# Mutating a minibinder against a Pseudomonas polyketide cyclase

The target is a polyketide cyclase from Pseudomonas, or possibly one domain of it. The site we address is a helical stretch near its C-terminus, together with a neighbouring loop and adjoining strands.

Target sequence: MAFCSTASAEQNTNEVLIEAPIQKVYDYVSQPHRWHEWHPASLSADTATAGELKQGDRFSEKIRIYGQETQMSYVVLIASPPNEFKTAFTSALIDGSIHYRLEQRSDGTLFKRTLDYSIDKYIATLKSGMQGLSRTALGNLKDTLESAQ

Starting binder, 92 residues: NKNFEKAQELLFAILLTLPKDDKAKDLFVKFLKLIGNPNVSEKEIEEIGKELEEYVEKNMSKEKVEKYKEKFKEFKELYKSDSEMKKYFASQ

In silico complex, binder last:
């Protein structure tokens, strides 16, 4: 049995109740070119398709974390509107997956975001910055969607 | 807090500047553990910082050593300038 001594596997799971219809939440979060509007690390994204992303579709994103810009390459693993959107990503800095799960509630949409990532084990010692970005992202998302009515 | 974000960016920049071997990076992680420990004196932190600096000077080009020292100085100044910084690192 072998394991990589240079990488650390990390997971951030965050939830927020968004007072907006589940279809609106799904449509918004499944458009990577709009992630920069709510996720502080997202700078821009380029989706090759004009329409709804589907399983197997690929796109790219430029992000900034810890003051470093890097290009992310994505593939859509799951696109099951309105309940589930999951992608896998690779980059020079981090690899992993982002999983959105949406649940209809009486008072809105329960949005759950799970970030699984692999990063250099020494960089992983700075993981509080990643956790903070995730919390801010979900707060911004809630504010944005609730303001749009 | 913007100072906490800047501190994290400086620490990342320092880590990227270090020699590729594990010893420099292990010393850096040891430093990080000390700044997050509320029971550790400034003297103990300074001693690890000195050990790391000496290793860097021995194992990197002069240009890279200068960049390392600049980033480390910026981090130290920022850390001292914000009274909440010790608490922030202790909460890790």
């Amino acid at each position: 049995m072998a394991f990589c001594s240079t990488a650390s596997a990390e997971q951030n799971t965050n939830e927020v109740l968004i007072e907006a219809p589940i279809q609106k939440v799904y449509d918004y979060v499944s458009q990577p070119h709009r992630w920069h509007e709510w996720h502080p690390a997202s700078l821009s994204a380029d989706t090759a398709t004009a329409g709804e992303l589907k399983q197997g579709d690929r796109f790219s994103e430029k992000i900034r974390i810890y003051g470093q810009e890097t290009q992310m390459s994505y593939v859509v693993l799951i696109a099951s509107p309105p309940n589930e959107f999951k992608t896998a990503f690779t980059s020079a800095l981090i690899d992993g997956s982002i999983h959105y799960r949406l649940e209809q509630r009486s008072d809105g949409t329960l949005f759950k975001r799970t970030l699984d990532y692999s990063i250099d084990k020494y960089i992983a010692t700075l993981k509080s910055g990643m956790q903070g970005l995730s919390r801010t992202a979900l707060g911004n998302l809630k504010d944005t969607l609730e303001s749009a009515q | 807090n913007k100072n906490f974000e800047k501190a994290q960016e400086l620490l990342f920049a320092i880590l990227l500047t270090l020699p590729k071997d594990d010893k420099a990076k292990d010393l850096f992680v040891k430093f990080l553990k000390l700044i997050g420990n509320p029971n550790v004196s400034e003297k103990e932190i300074e001693e690890i910082g000195k050990e790391l600096e000496e290793y860097v000077e021995k194992n990197m080009s002069k240009e890279k050593v200068e960049k390392y020292k600049e980033k480390f100085k910026e981090f130290k100044e920022l850390y001292k300038s914000d009274s909440e910084m010790k608490k922030y690192f202790a909460s890790q």

The binder's helix 1 lies against the target's Tyr66, Ile123 and Leu126, while its helix 2 meets the target's Tyr122. All structures and binding outcomes here are computed, not measured in the lab. We compare each mutant with the parent sequence, the best design so far, and discard its mutations unless it improves on that parent.

## Around helix 2 and the target's Tyr122

Problem: Is F31L predicted to disrupt the binder's association with the target?

Solution: Yes, severely. The binder's Phe31, in helix 2, has no lasting contact with the target, yet the leucine mutant cannot be placed with confidence. The contacts do not explain this, though the ring may support the binder's own fold.

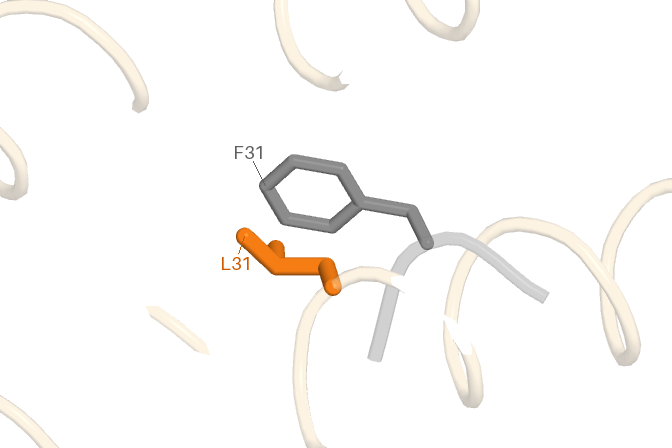
F31L, with the old side chain gray and the new one orange; target residues, blue in these close-ups, are too distant to appear here. In every panel, a dashed line is a polar contact in that particular model; the description keeps to bonds found in a majority of the models.

Problem: Should we expect E9N+K25F+D26F to weaken or strengthen the binder's grip?

Solution: Weaken it greatly. In the parent, Glu9 of helix 1 rests on the target's Tyr66 and Gly67. Lys25 and Asp26 of helix 2 lie against the target's Tyr122, with Asp26 hydrogen-bonded to it. Phenylalanine cannot supply that bond, but with three changes and no reliable pose, we cannot assign blame.

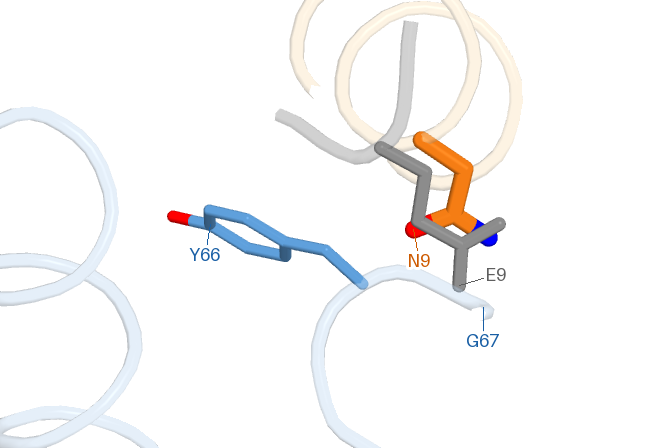
E9N beside the target's Tyr66 and Gly67.

Problem: What is the predicted effect of K25E on recognition of the target?

Solution: Recognition suffers badly. The mutation reverses the charge of a binder side chain that leans on the target's Tyr122. No dependable complex emerges, so we cannot say what glutamate does in its place.

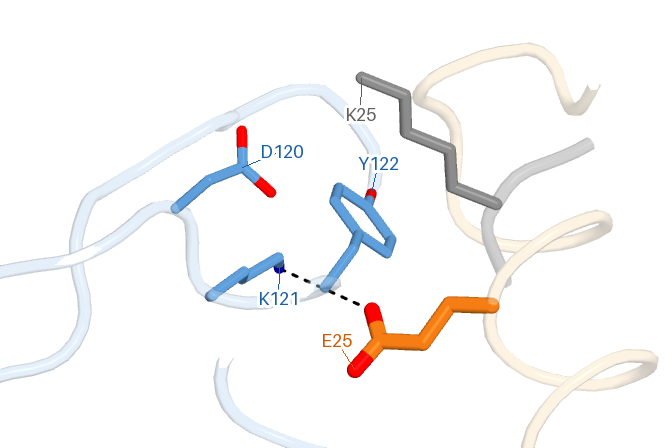
K25E near the target's Asp120, Lys121 and Tyr122.

Problem: Is the L16Q+K25Y mutant expected to bind worse?

Solution: Yes, far worse, with no settled pose. The binder's Leu16, in helix 1, only grazes the target's Gln68, and here turns polar. Meanwhile a bulky ring replaces the flexible lysine beside the target's Tyr122. Either change could be responsible.

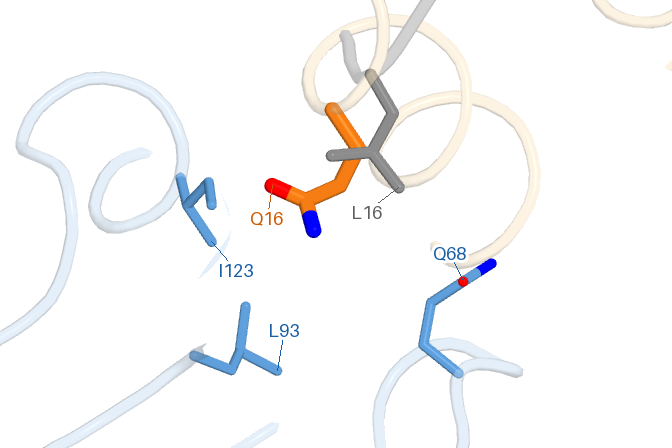
L16Q, overlaid on the earlier pose, with the target's Gln68, Leu93 and Ile123.

Problem: Does D26E disrupt the modelled association?

Solution: Yes, severely, and the binder's placement becomes uncertain. Glutamate keeps the charge of the binder's Asp26 but is one carbon longer. Perhaps the packing and hydrogen bond with the target's Tyr122 need the shorter reach in this pose.

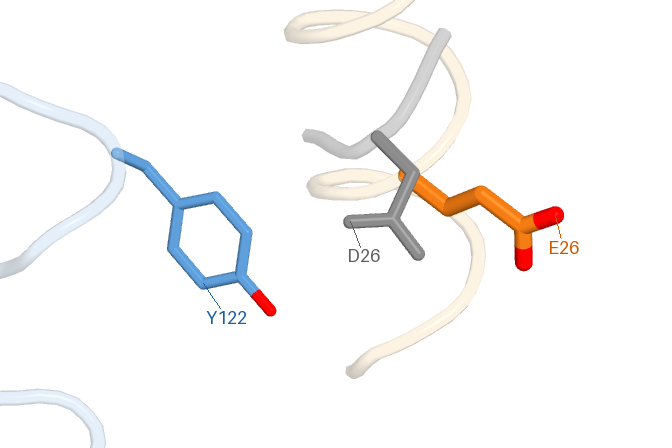
D26E beside the target's Tyr122.

## Around helix 1 and the target's Leu126

Problem: Can you tell me whether Q8M weakens or strengthens the predicted grip?

Solution: It strengthens it. The binder's Gln8, in helix 1, lies on the target's Tyr66 and hydrogen-bonds to Ser128. Methionine gives up that bond, keeps Tyr66 and reaches the target's Leu126 and Gly129. We can infer that covering this largely nonpolar patch is worth more than the hydrogen bond. Q8M enters the parent sequence.

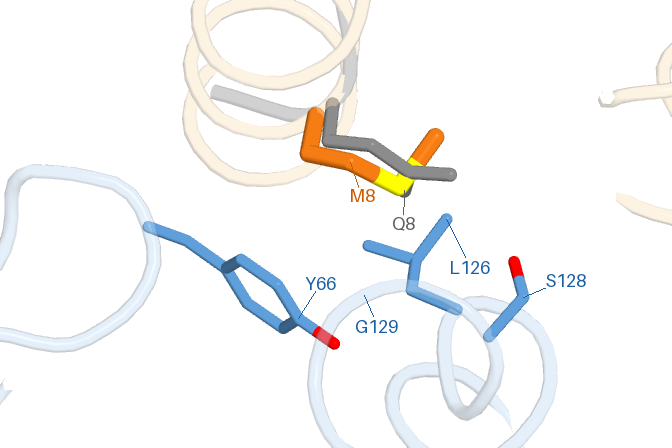
Q8M among the target's Tyr66, Leu126, Ser128 and Gly129.

Problem: How does F12Q affect recognition in the prediction?

Solution: Recognition suffers greatly. The binder's Phe12 sits centrally on helix 1, against the target's Tyr66, Gln68, Ile123 and Leu126. Glutamine yields no convincing complex, probably because a polar amide is costly to bury among such greasy neighbours.

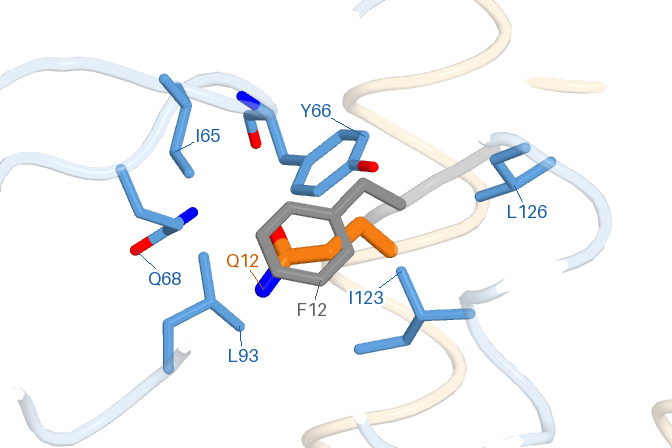
F12Q with the target's Tyr66, Gln68, Ile123 and Leu126.

Problem: Is the L15F mutant predicted to bind worse?

Solution: Yes, much worse. One turn further along, the binder's Leu15 fits against the target's Tyr122 and Ile123. Phenylalanine is also hydrophobic, yet no reliable pose remains, suggesting that its larger, rigid ring is the wrong shape here.

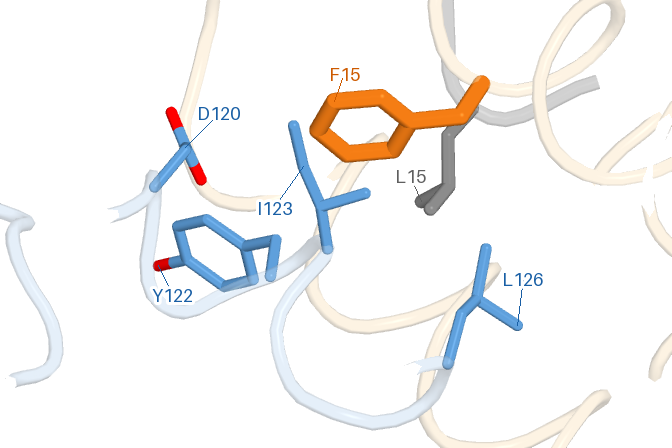
L15F near the target's Tyr122, Ile123 and Leu126.

Problem: Do we expect M8A+K25M to disrupt association?

Solution: Yes, severely, leaving no well-defined complex. Alanine is probably too short to span the target's Tyr66, Leu126 and Gly129 as the binder's Met8 does. But K25M also removes a charge beside the target's Tyr122, so the effects are entangled.

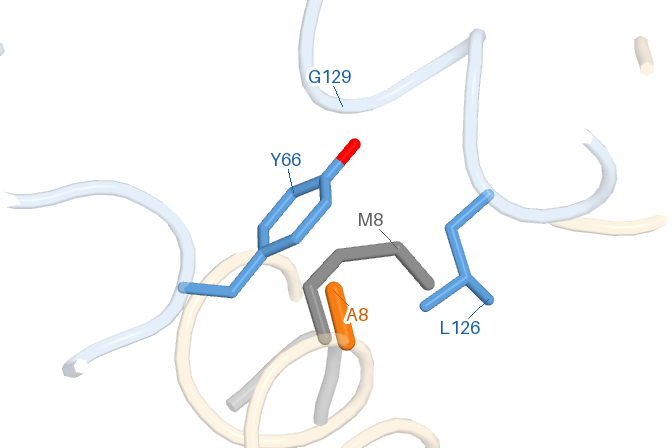
M8A, overlaid on the earlier pose, with the target's Tyr66, Leu126 and Gly129.

Problem: Does F4G+L32F weaken or strengthen the computed grip?

Solution: It weakens it greatly, and the pose is left in doubt. The binder's Phe4, early in helix 1, rests on the target's Ser128; glycine removes that side chain and tends to loosen helices. Leu32, in binder helix 2, just brushes the target's Thr125 and Leu126, where a ring might crowd. Either could matter.

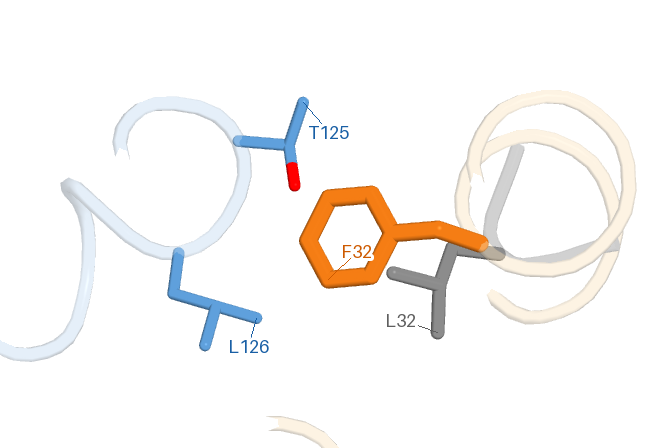
L32F, overlaid on the earlier pose, with the target's Thr125 and Leu126.

## Helix 5 and the flanks of the interface

Problem: What should E84D do to predicted recognition?

Solution: Recognition suffers. Neither glutamate nor aspartate at this position in binder helix 5 keeps a steady contact with the target. Aspartate is less favorable in helices, but the contacts themselves offer no explanation.

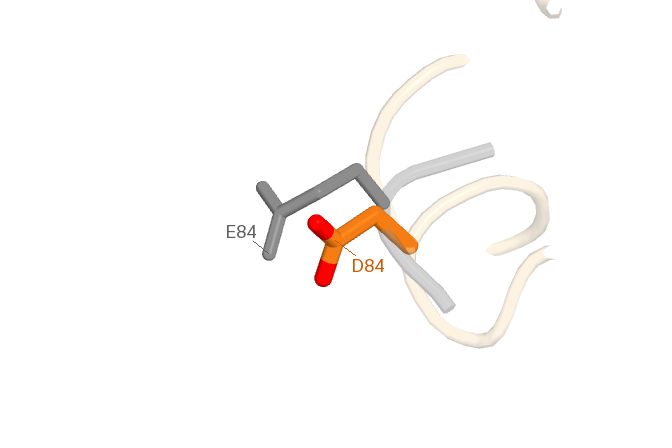
E84D, with no target residue near enough to draw.

Problem: Would you expect the E9F+L16Q mutant to bind worse?

Solution: Yes, it is predicted to be far worse, with no trustworthy pose. A ring replaces the binder's Glu9 beside the target's Tyr66 and Gly67, and the binder's Leu16 again turns polar near the target's Gln68. L16Q has now featured in two losses, but never alone.

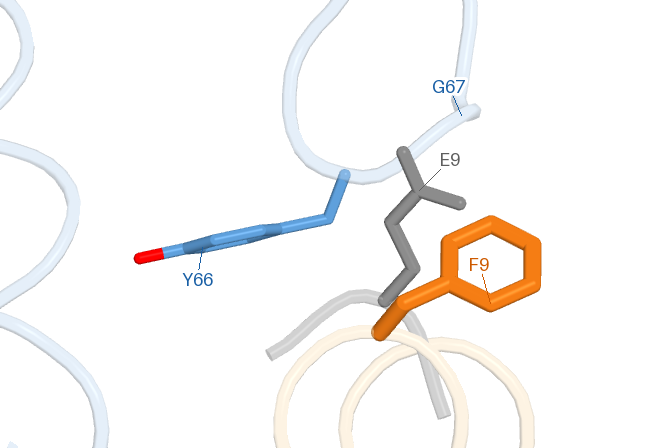
E9F beside the target's Tyr66 and Gly67.

Problem: Is E9Y+L11K+L16F predicted to disrupt association?

Solution: Yes, severely; the binder has no clear placement. Its Leu11 normally sits on the target's Leu126, and a charged lysine plausibly spoils that nonpolar pairing. Yet the new rings at binder positions 9 and 16, where the parent meets the target's Tyr66 and Gln68, could contribute too.

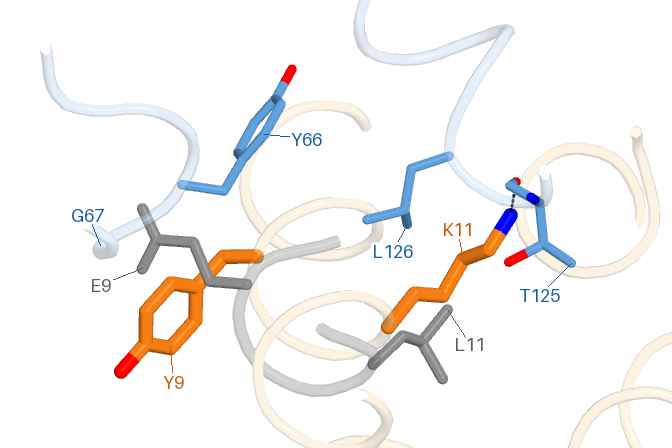
E9Y and L11K with the target's Tyr66, Gly67, Thr125 and Leu126.

Problem: With Met8 now in the parent, does K25E weaken or strengthen the predicted grip?

Solution: It again weakens it greatly. The binder's Lys25 lies on the target's Tyr122, and swapping it for glutamate leaves no credible pose. Methionine at position 8 does not make this mutation tolerable.

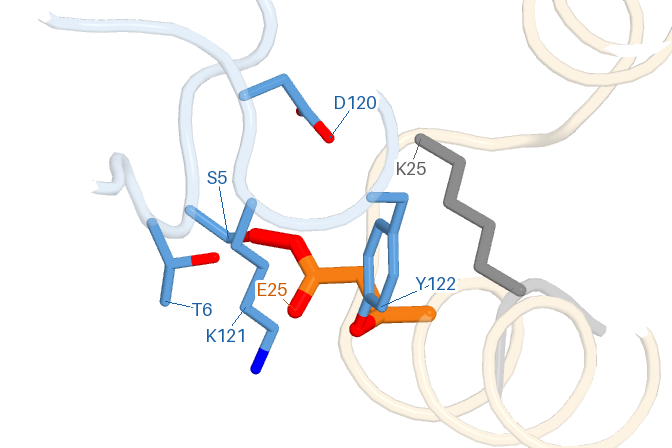
K25E near the target's Asp120, Lys121 and Tyr122.

## Along the target's helix, from Lys121 to Arg135

Problem: I wonder, what does M8F+K25E+E84D do to modelled recognition?

Solution: Recognition improves greatly. The binder's Phe8 keeps methionine's contacts with the target's Tyr66, Leu126 and Gly129, and adds Ser128. The binder's Glu25 stays on the target's Tyr122 and forms a salt bridge with Lys121, while its Asp84 remains without a steady contact.

The pose also shifts. The binder's Asp26 and Val29 leave the target's Tyr122. Instead, Lys20, in a binder loop, packs against that tyrosine, makes a backbone hydrogen bond with it and forms a salt bridge with the target's Asp120.

K25E and E84D each hurt this same parent alone, so context matters. Perhaps the broad Phe8 ring seats the binder where Glu25 can pair with Lys121, but M8F is never tested alone. All three mutations enter the parent sequence.

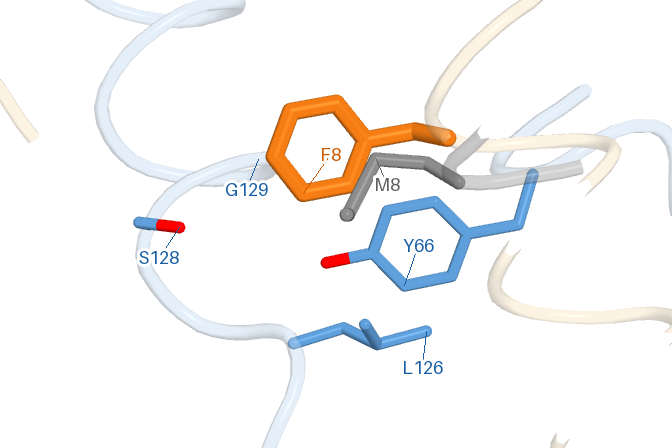
M8F among the target's Tyr66, Leu126, Ser128 and Gly129.

Problem: Is the E5I+F12M mutant going to bind worse in the prediction?

Solution: No, better. The binder's Glu5, in helix 1, has no lasting partner, whereas isoleucine reaches the target's Leu133. The binder's Phe4 also gains contact with the target's Gly132. Met12 preserves the old contacts with the target's Tyr66, Gln68, Ile123 and Leu126, suggesting that position 12 needs nonpolar bulk but not necessarily a ring. We cannot divide the credit, and both mutations are kept.

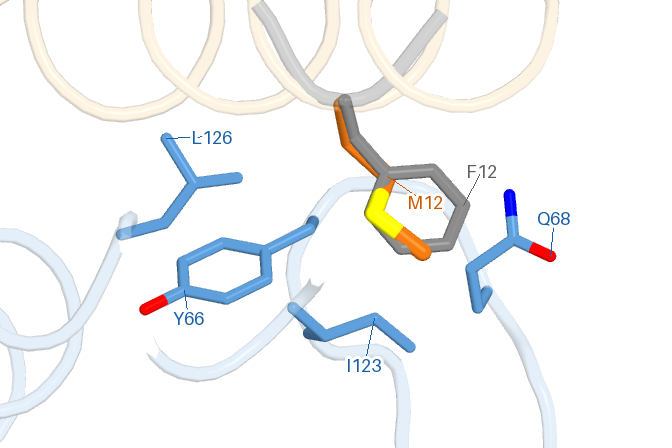
F12M among the target's Tyr66, Gln68, Ile123 and Leu126.

Problem: Does F4L+F8V disrupt the computed association?

Solution: Yes, severely, and no firm pose survives. The binder's Phe4 covers the target's Gly132 and Leu133, while its Phe8 covers Tyr66, Leu126, Ser128 and Gly129. Glycine leaves open surface that large side chains can fill, so shrinking both probably leaves gaps, though neither change is isolated.

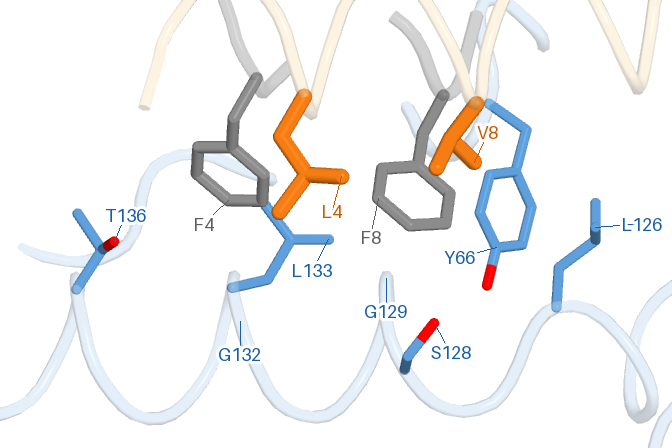
F8V and F4L with the target's Tyr66, Leu126, Gly129, Gly132 and Leu133.

Problem: Should S83G+Q92L weaken or strengthen the predicted grip?

Solution: Weaken it greatly. The binder's terminal Gln92 rests on the target's Ser128 and hydrogen-bonds to Arg135; leucine keeps only the packing. The binder's Ile5 also loses the target's Leu133. Position 83 has no steady contact either way, but glycine may loosen helix 5, so the lost bond need not be the whole cause.

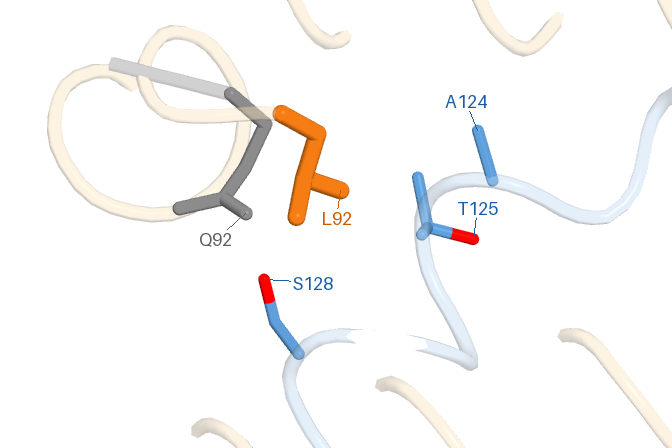
Q92L, with the old binder overlaid on the new pose, near the target's Ala124, Thr125 and Ser128.

## The interface as a whole

The best design carries E5I+Q8F+F12M+K25E+E84D. It is predicted to bind far better than the start, with a confidently modelled interface.

Final binder: NKNFIKAFELLMAILLTLPKDDKAEDLFVKFLKLIGNPNVSEKEIEEIGKELEEYVEKNMSKEKVEKYKEKFKEFKELYKSDSDMKKYFASQ

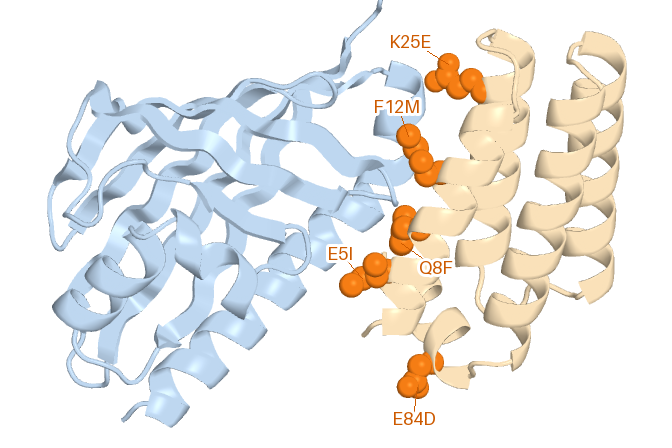
The final complex, with the target pale blue, the binder pale orange and side chains changed from the start as orange spheres.

The predictions favor a continuous nonpolar face on binder helix 1. Phe4 and Ile5 cover the target's Leu133, a large side chain at position 8 spans Tyr66 to Gly129, and Leu11, Met12 and Leu15 cover the patch formed by Tyr122, Ile123 and Leu126. From binder helix 2, Phe28 and Leu32 meet the target's Thr125 and Leu126.

Around this core, they favor matched polar partners: binder Glu9 with target Arg64, Lys20 with Asp120, Glu25 with Lys121, and Gln92 with Arg135. Glu25 is favored only in the shifted pose that arrives with Phe8 and Asp84.

They disfavor glutamine at binder position 12, a ring at 15 and, less certainly because other mutations accompany them, smaller side chains at 4 and 8 or a charge at 11. Even mild changes away from the target, such as F31L, can carry a large predicted cost.